# Substitutions in an antibody Fv directed at cellular retinoic acid-binding protein 1

A helical methionine marked the binding site on cellular retinoic acid-binding protein 1, offering its flexible, hydrophobic side chain to both chains of an antibody Fv. Around it lay a largely nonpolar helical surface, bordered by loops and strands bearing charged residues.

Target sequence: MPNFAGTWKMRSSENFDELLKALGVNAMLRKVAVAAASKPHVEIRQDGDQFYIKTSTTVRTTEINFKVGEGFEEETVDGRKCRSLATWENENKIHCTQTLLEGDGPKTYWTRELANDELILTFGADDVVCTRIYVRE

Starting Fv: VH: EVQLVQSGAEVKKPGSSVKVSCKASGGTDKIYLLSWVRQAPGQGLEWMGAIVPYRDLTNYAQKFQGRVTITADESTSTAYMELSSLRSEDTAVYYCARNDYLMNNLDYWGQGTLVTVSS VL: NFMLTQPHSVSESPGKTVTISCTRSSGSIRSNFLQWYQQRPGSAPTTVIYEYSNRPSGVPDRFSGSIDSSSNSASLTISGLKTEDEADYYCQSDDDDRDVMVFGGGTKLTVL

Structure prediction before any mutation:
């Protein structure tokens, strides 16, 4: 059984600005997010399929609680309310589909994967993929 | 709940400068992007510029380059817009307006500050 | 630089539906999100639609937004018009190449 639990710090990030651009975030706002999100801290608690994930940056803290297989509400990376459904893609990887509660926008998803003692977070918006890699603190 | 409270009306002579303040109150949320928008009597809205207070990073409309300076003091949650070399056509109501984190929406506006430029 | 062009005025009777257009002069309407603001006399603007079609909390569902790529335009549609809808309406988008915001010229809605 994979163990996502722990405190994680980001080691690398690729395409975060391009992801925000694909989500329609204007250039001035993207400068806020790119600067503020350079050193996020992530706390994960896991009990079987039940997850709590807290992400903290210098400007913002977000929290989600979900059970794999059961729908939940959260926000897309750019703050739009959505209905999410996390499923096990394989024994070490969660894939989460997101459906906007209101309005239209790019198709979004995220994945969280354990590989080689790293937490690999992927955000997708249409064809754009952002990858953020975390190591244990 | 966030509120943006602006400084009071001003009467200025041509060639002088004005500095309008905009203070965020009623909440603890940061201001991520704050714009200054003006409206001359009977006219439409005109974007002047914006600041990212976290970065002290500014952008200005071409029309106001060299005459406008936007600043912020995060310790007081207050932004400022200074417009120099005033002319009669600068008579307008000046608004501040903000975005929430990563939202393209100007969701809160100040009450406006009337600046009258007359000889 | 692009411009956002709106009709100067529109009018319609209470209970009817009105549509206010906003046409982008260059580059695609889909390049940057578009917002709609309502401004009543003597008041600051307030958002009625953001990011093409989203309503802020408290805005009635009779307000809706849409875009049309073939005409390179956005539309604000107000159904079931009420006298309190009488206001100026502005569209707004972003020019990311220049890091600026662009407002339309505004439309005066009269409810008769």
């Amino acid at each position: 059984m994979p163990n996502f639990a722990g405190t994680w710090k980001m080691r690398s990030s690729e395409n975060f600005d391009e992801l925000l651009k694909a989500l329609g975030v204007n250039a001035m706002l993207r400068k806020v997010a790119v600067a503020a999100a350079s050193k996020p801290h992530v706390e994960i608690r896991q009990d079987g399929d039940q997850f709590y994930i807290k992400t903290s940056t210098t400007v913002r803290t977000t929290e989600i609680n979900f059970k794999v297989g059961e729908g939940f509400e959260e926000e897309t990376v750019d703050g739009r309310k959505c209905r999410s459904l996390a499923t096990w893609e394989n024994e070490n990887k969660i894939h989460c589909t997101q459906t906007l509660l209101e309005g239209d926008g790019p198709k979004t998803y995220w994945t969280r994967e354990l590989a080689n003692d790293e937490l690999i977070l992927t955000f997708g918006a249409d064809d754009v993929v952002c990858t953020r890699i975390y190591v244990r603190e | 709940e966030v509120q943006l409270v602006q400084s009071g009306a001003e009467v200025k002579k041509p060639g002088s400068s004005v500095k309008v303040s905009c203070k965020a109150s009623g909440g603890t949320d940061k201001i991520y992007l704050l714009s200054w928008v003006r409206q001359a009597p009977g006219q439409g809205l005109e974007w002047m510029g914006a600041i990212v207070p976290y970065r002290d990073l500014t952008n200005y409309a071409q029309k106001f380059q060299g005459r406008v300076t936007i600043t912020a003091d995060e310790s007081t949650s207050t932004a400022y817009m200074e417009l120099s070399s005033l002319r009669s056509e600068d008579t307008a109501v000046y608004y501040c307006a903000r975005n929430d984190y990563l939202m393209n929406n100007l969701d809160y506006w100040g009450q406006g500050t009337l600046v009258t430029v007359s000889s | 630089n692009f411009m956002l062009t709106q009709p100067h005025s529109v009018s319609e009777s209470p209970g009817k539906t009105v549509t206010i257009s906003c046409t982008r002069s260059s580059g695609s309407i889909r390049s940057n999100f578009l917002q709609w603001y309502q401004q009543r006399p003597g008041s600051a603007p307030t958002t009625v639609i953001y990011e093409y079609s989203n309503r802020p909390s408290g805005v009635p569902d009779r307000f809706s937004g849409s875009i049309d790529s073939s005409s390179n335009s956005a539309s604000l549609t107000i159904s079931g018009l009420k006298t309190e809808d009488e206001a100026d309406y502005y569209c707004q988008s972003d020019d990311d190449d220049r890091d600026v915001m662009v407002f339309g010229g505004g439309t005066k809605l009269t409810v008769l």

All structures and outcomes described here were model predictions rather than experimental results. Residues were numbered sequentially along each chain, not by an antibody numbering scheme.

In the starting complex, that methionine, target Met28, met heavy-chain Trp47 and light-chain Asp99 and Met101. The heavy-chain complementarity-determining regions (CDRs) covered target Val25, Leu29, Val32 and Val59 and reached Arg60 and Asp78. CDR-L3 presented aspartates to target Asn26, Arg30 and Lys31. Each variant was compared with its parent sequence, the best design at that point.

## 1. Heavy-chain p.Met103Arg

The p.Met103Arg substitution in CDR-H3 gave a better predicted binder. Methionine had only grazed target Leu29 and Asp78. Arginine formed a salt bridge with target Asp78, hydrogen-bonded to its backbone, and lay against both it and target Arg80. Elsewhere, heavy-chain Tyr32 lost contact with target Val59.

Pairing a long, positively charged side chain with the acidic loop residue probably outweighed any repulsion from nearby target Arg80. This variant became the parent sequence.

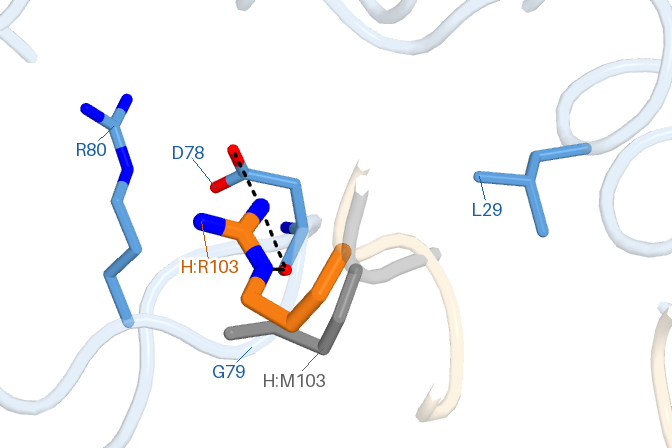
Heavy-chain p.Met103Arg, with the old side chain in gray, the new one in orange, and target Leu29, Asp78, Gly79 and Arg80 in blue. Only one of the repeated predictions is pictured each time, with dashes for its possible hydrogen bonds; the text follows the consensus of the predictions, so the two can differ.

## 2. Heavy-chain p.Arg103Gly

With p.Arg103Gly in place, modelled binding was weaker than for the parent sequence. The arginine's interactions with target Asp78 and Arg80 disappeared, and the glycine backbone instead hydrogen-bonded to target Asn26. The Fv also moved on the target. Heavy-chain Val52 gained contact with target Met28, as did heavy-chain Tyr54 and Arg55 with target Val32, while heavy-chain Lys30, Trp47 and Tyr54 parted from target Val59, Met28 and Ala35, respectively.

Loss of the salt bridge was a likely cause, although glycine may also have loosened CDR-H3. Heavy-chain Arg103 was retained.

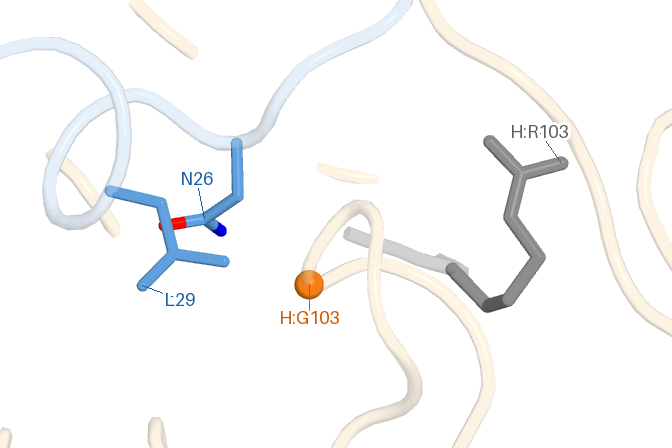
Heavy-chain p.Arg103Gly near target Asn26 and Leu29, with the old binder superimposed on the new pose.

## 3. Light-chain p.Asp96Pro

Variant p.Asp96Pro, in CDR-L3, led to a loss of predicted affinity. The aspartate had rested against target Asn26 and Ala27, hydrogen-bonded to the Ala27 backbone and formed a salt bridge with target Arg30. Proline made no persistent contact with the target. Light-chain Asp99 picked up target Ala27, but heavy-chain Trp47 and light-chain Met101 both lost target Met28.

A carboxylate appeared well suited to the start of this target helix, where it could accept a backbone hydrogen bond and pair with a positive charge. Proline could do neither, and the substitution was dropped.

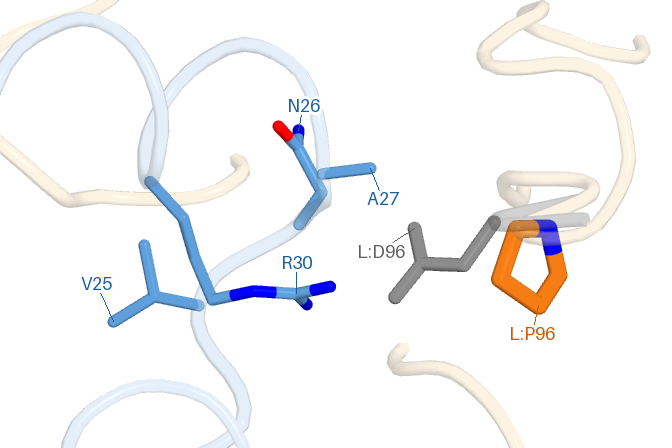
Light-chain p.Asp96Pro beside target Val25, Asn26, Ala27 and Arg30.

## 4. Light-chain p.Asp94Gly

The p.Asp94Gly variant showed reduced binding in the prediction. In the parent sequence, this CDR-L3 aspartate sat against target Asn26 and hydrogen-bonded to it. Glycine kept no stable contact, and nothing was gained elsewhere. The result suggested that a polar partner for the asparagine amide was useful here, though added loop flexibility could also have contributed. The aspartate was kept.

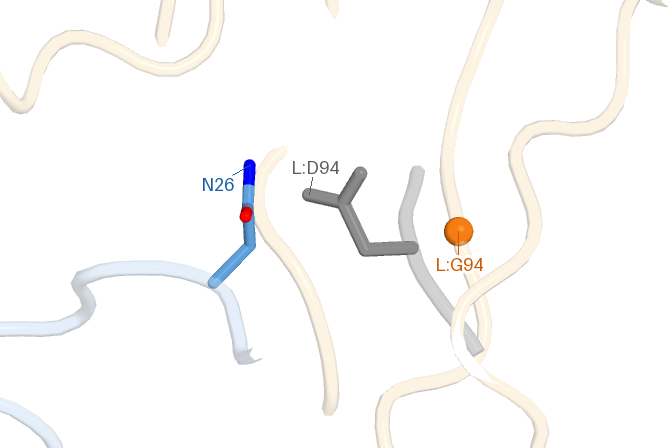
Light-chain p.Asp94Gly with target Asn26.

## 5. Heavy-chain p.Asp100Ile

With p.Asp100Ile, the Fv was predicted to hold the target more firmly. This CDR-H3 aspartate had made only glancing contact with target Leu29, and isoleucine had no consistent target contact. The new interactions arose in CDR-H1, where heavy-chain Lys30 hydrogen-bonded to the backbone of target Thr58 and heavy-chain Ile31 settled against target Val32 and Val59. Meanwhile, heavy-chain Trp47 lost target Met28, and heavy-chain Tyr54 lost target Ala35 and Thr58.

Contacts at the substituted position did not explain the improvement. Removing a charge near a nonpolar surface, or altering how the neighbouring loops sat, may have helped indirectly. The substitution joined p.Met103Arg in the parent sequence.

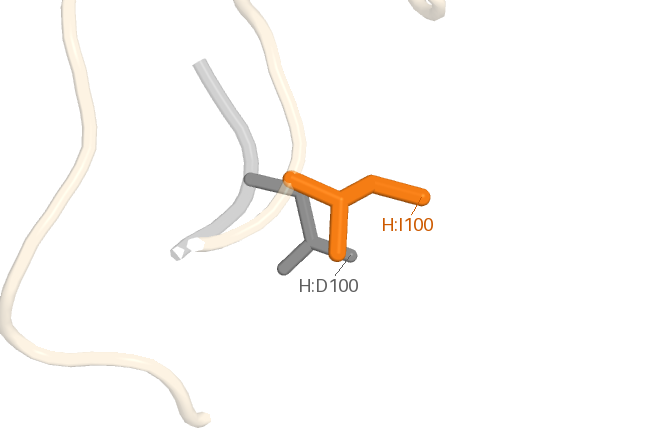
Heavy-chain p.Asp100Ile, with no target residue near enough to be drawn.

## 6. Heavy-chain p.Leu33Phe

With p.Leu33Phe in CDR-H1, computed binding held steady. Leucine and phenylalanine both lay against target Met28 and Leu29. Heavy-chain Ala50 gained contact with target Met28, whereas light-chain Asp99 lost it, and heavy-chain Leu57 withdrew from target Met28 and Lys31. This hydrophobic patch seemed to accept an aliphatic or an aromatic partner without rewarding the extra bulk. The parent sequence was unchanged.

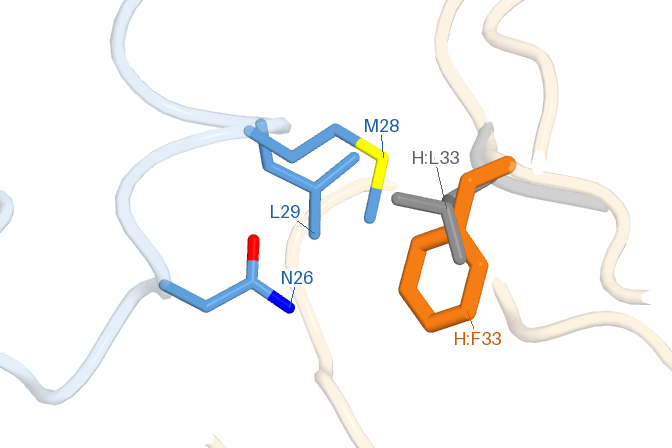
Heavy-chain p.Leu33Phe near target Asn26, Met28 and Leu29.

## 7. Light-chain p.Asn54Tyr

The p.Asn54Tyr substitution in CDR-L2 gave a worse predicted binder. Asparagine had contacted target loop residues Gly103 and Asp104 and hydrogen-bonded to the backbone of the latter. Tyrosine retained only the contact with target Gly103. The short amide probably matched the distance to the loop backbone, whereas the tyrosine hydroxyl, at the far end of a rigid ring, could not take its place. Asparagine was retained.

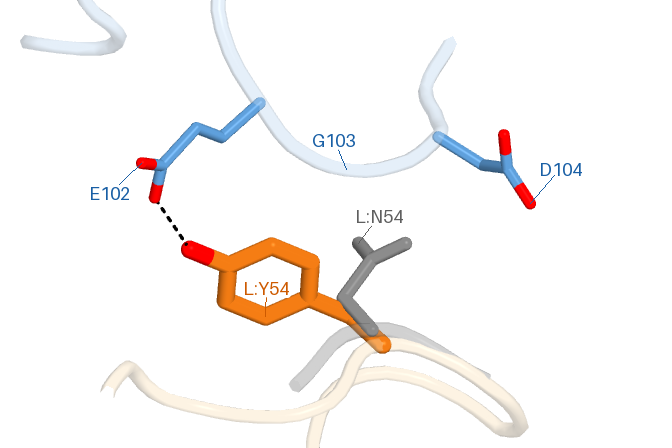
Light-chain p.Asn54Tyr alongside target Glu102, Gly103 and Asp104.

## 8. Heavy-chain p.Arg103Tyr

With p.Arg103Tyr in place, predicted binding was weaker than for the parent sequence. Tyrosine still leaned on target Arg80, but the salt bridge from CDR-H3 to target Asp78 was gone. Relief from the neighbouring like charge apparently did not compensate. Methionine, glycine and tyrosine had each fared worse than arginine here, which pointed to charge pairing rather than bulk alone. Arginine therefore stayed.

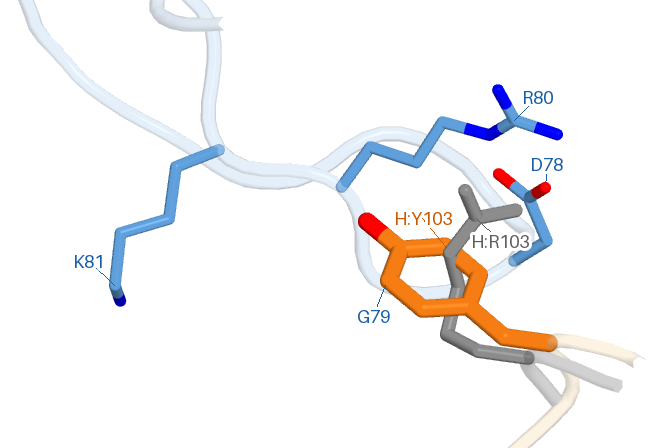
Heavy-chain p.Arg103Tyr with target Asp78, Gly79, Arg80 and Lys81.

## 9. Heavy-chain p.Asn104Thr

Variant p.Asn104Thr roughly matched the parent sequence in predicted affinity. Threonine preserved this CDR-H3 position's packing against target Val25 and Asn26, but not the asparagine's hydrogen bonds to the backbone of target Gly24 and Asn26. Light-chain Asp94 gained a hydrogen bond to target Asn26. That bond may have offset the loss, or the original bonds may have offered little advantage over hydrogen bonding with water. The substitution was not carried forward.

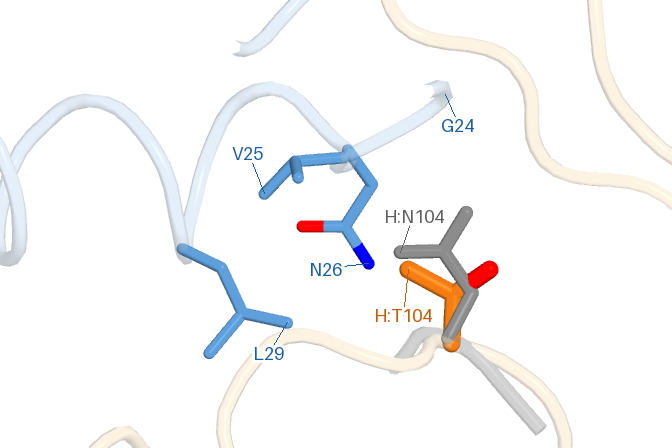
Heavy-chain p.Asn104Thr beside target Gly24, Val25, Asn26 and Leu29.

## 10. Heavy-chain p.Arg55Thr

The p.Arg55Thr variant showed essentially unchanged modelled binding. The CDR-H2 arginine had rested on target Val32 without forming a salt bridge, and threonine only brushed that valine. Heavy-chain Arg103 gained packing against target Asp78, and heavy-chain Asn104 gained a hydrogen bond to target Asn26. Conversely, heavy-chain Tyr54 lost its hydrogen bond to target Thr58, and heavy-chain Leu57 lost target Lys31 and Val32.

Lacking an acidic partner on the target, heavy-chain Arg55 seemed to contribute little. The parent sequence was kept.

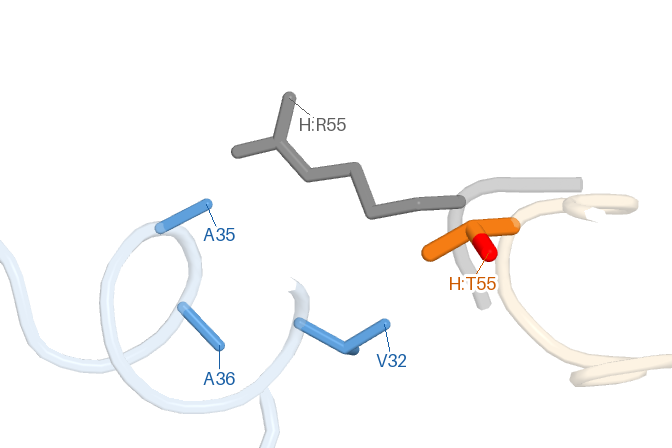
Heavy-chain p.Arg55Thr near target Val32, Ala35 and Ala36.

## 11. Heavy-chain p.Val52Ile

With p.Val52Ile in CDR-H2, the Fv was expected to hold the target about as firmly as before. Isoleucine maintained the valine's contacts with target Met28 and Val32 and also reached Leu29. Heavy-chain Asn104 gained a hydrogen bond to target Asn26, but heavy-chain Leu57 lost target Met28 and Lys31. The larger side chain appeared to redistribute packing along the helix with no net benefit, and valine remained.

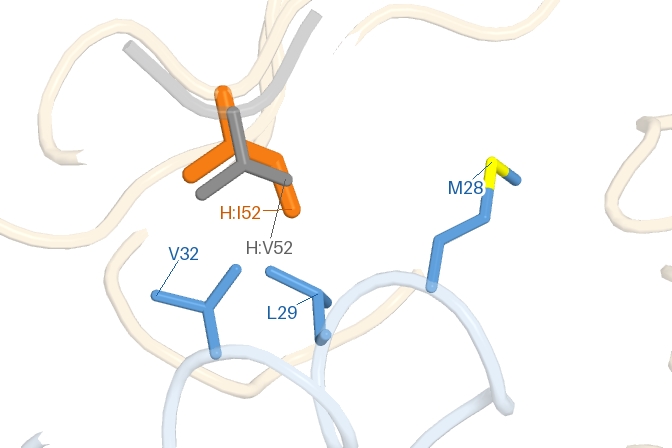
Heavy-chain p.Val52Ile with target Met28, Leu29 and Val32.

## 12. Heavy-chain p.Arg55Ser

With p.Arg55Ser, predicted binding stayed about level. Serine, like arginine, contacted target Val32, and heavy-chain Asn104 again gained a hydrogen bond to target Asn26. Together with the threonine variant, this implied that neither length nor positive charge was required at this CDR-H2 position. The substitution was not adopted.

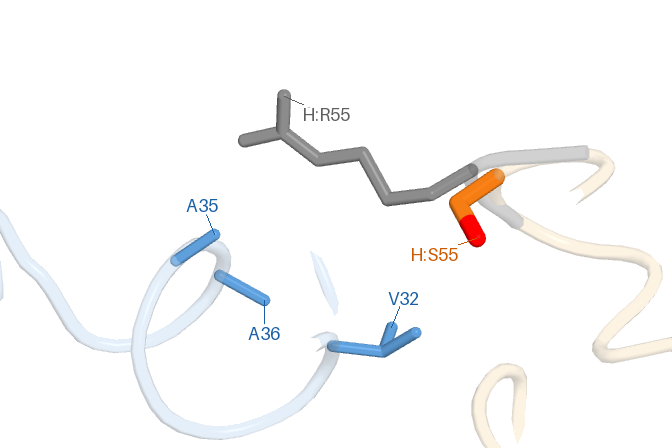
Heavy-chain p.Arg55Ser alongside target Val32, Ala35 and Ala36.

## 13. Light-chain p.Ser57Asp

The p.Ser57Asp substitution in CDR-L2 produced no appreciable change in computed binding. Serine had made no lasting contact with the target, while aspartate placed a negative charge near target Glu102. Elsewhere, heavy-chain Arg103 gained packing against target Asp78. Any repulsion at this peripheral position was perhaps screened by solvent. The parent sequence kept its serine.

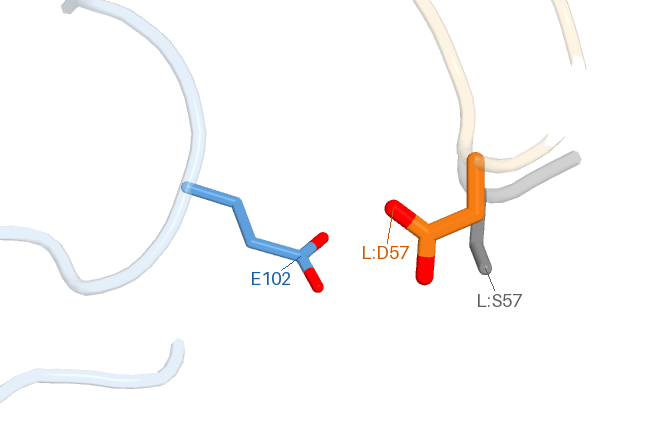
Light-chain p.Ser57Asp near target Glu102.

## 14. Heavy-chain p.Tyr101Phe

With p.Tyr101Phe in place, predicted binding was about the same as for the parent sequence. Both aromatic residues at this CDR-H3 position lay against target Arg60 and Asp78, and phenylalanine also touched target Gly79. The ring thus appeared sufficient for the contact, with the hydroxyl adding little. Tyrosine was retained.

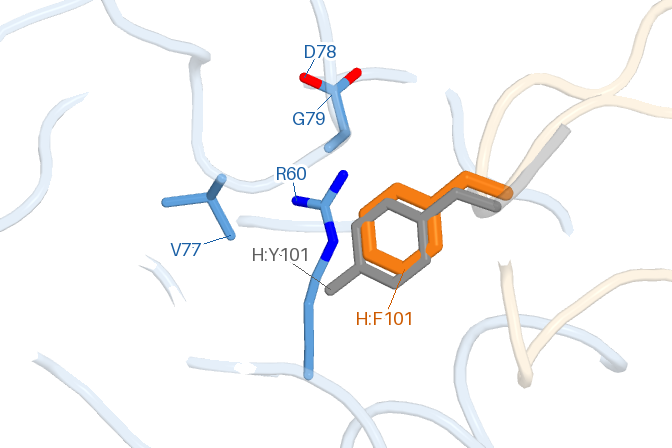
Heavy-chain p.Tyr101Phe with target Arg60, Val77, Asp78 and Gly79.

## Best design and preferences of the site

The best design combined heavy-chain p.Met103Arg and p.Asp100Ile. Its predicted binding was far better than that of the starting Fv, and its interface was modelled with confidence.

Final Fv: VH: EVQLVQSGAEVKKPGSSVKVSCKASGGTDKIYLLSWVRQAPGQGLEWMGAIVPYRDLTNYAQKFQGRVTITADESTSTAYMELSSLRSEDTAVYYCARNIYLRNNLDYWGQGTLVTVSS VL: NFMLTQPHSVSESPGKTVTISCTRSSGSIRSNFLQWYQQRPGSAPTTVIYEYSNRPSGVPDRFSGSIDSSSNSASLTISGLKTEDEADYYCQSDDDDRDVMVFGGGTKLTVL

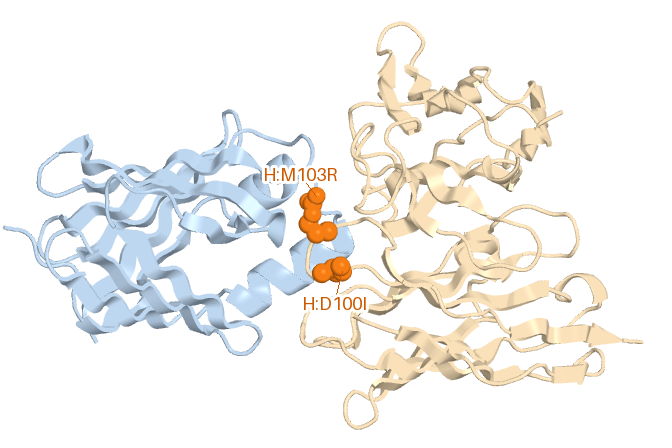
The whole final complex, with the target in pale blue, the Fv in pale orange, and the side chains from heavy-chain p.Asp100Ile and p.Met103Arg as orange spheres.

The predictions favored nonpolar coverage of target Met28, Leu29, Val32 and Val59, supplied by heavy-chain residues including Ile31, Leu33, Val52, Tyr54, Leu57 and Leu102. Extra bulk at heavy-chain position 33 or 52 brought no advantage. Isoleucine was preferred to aspartate at heavy-chain position 100, apparently for indirect reasons. Small polar residues at heavy-chain position 55, phenylalanine at 101 and threonine at 104 were tolerated, as was aspartate at light-chain position 57.

Around that surface, the predictions favored closely matched polar partners: arginine at heavy-chain position 103 for target Asp78, aspartate at light-chain position 96 for target Arg30 and the Ala27 backbone, aspartate at light-chain position 94 for target Asn26, and a compact amide at light-chain position 54 for the backbone of target Asp104. The substitutions to avoid were those that removed these salt bridges and hydrogen bonds, whether by introducing glycine, proline or a bulky aromatic ring.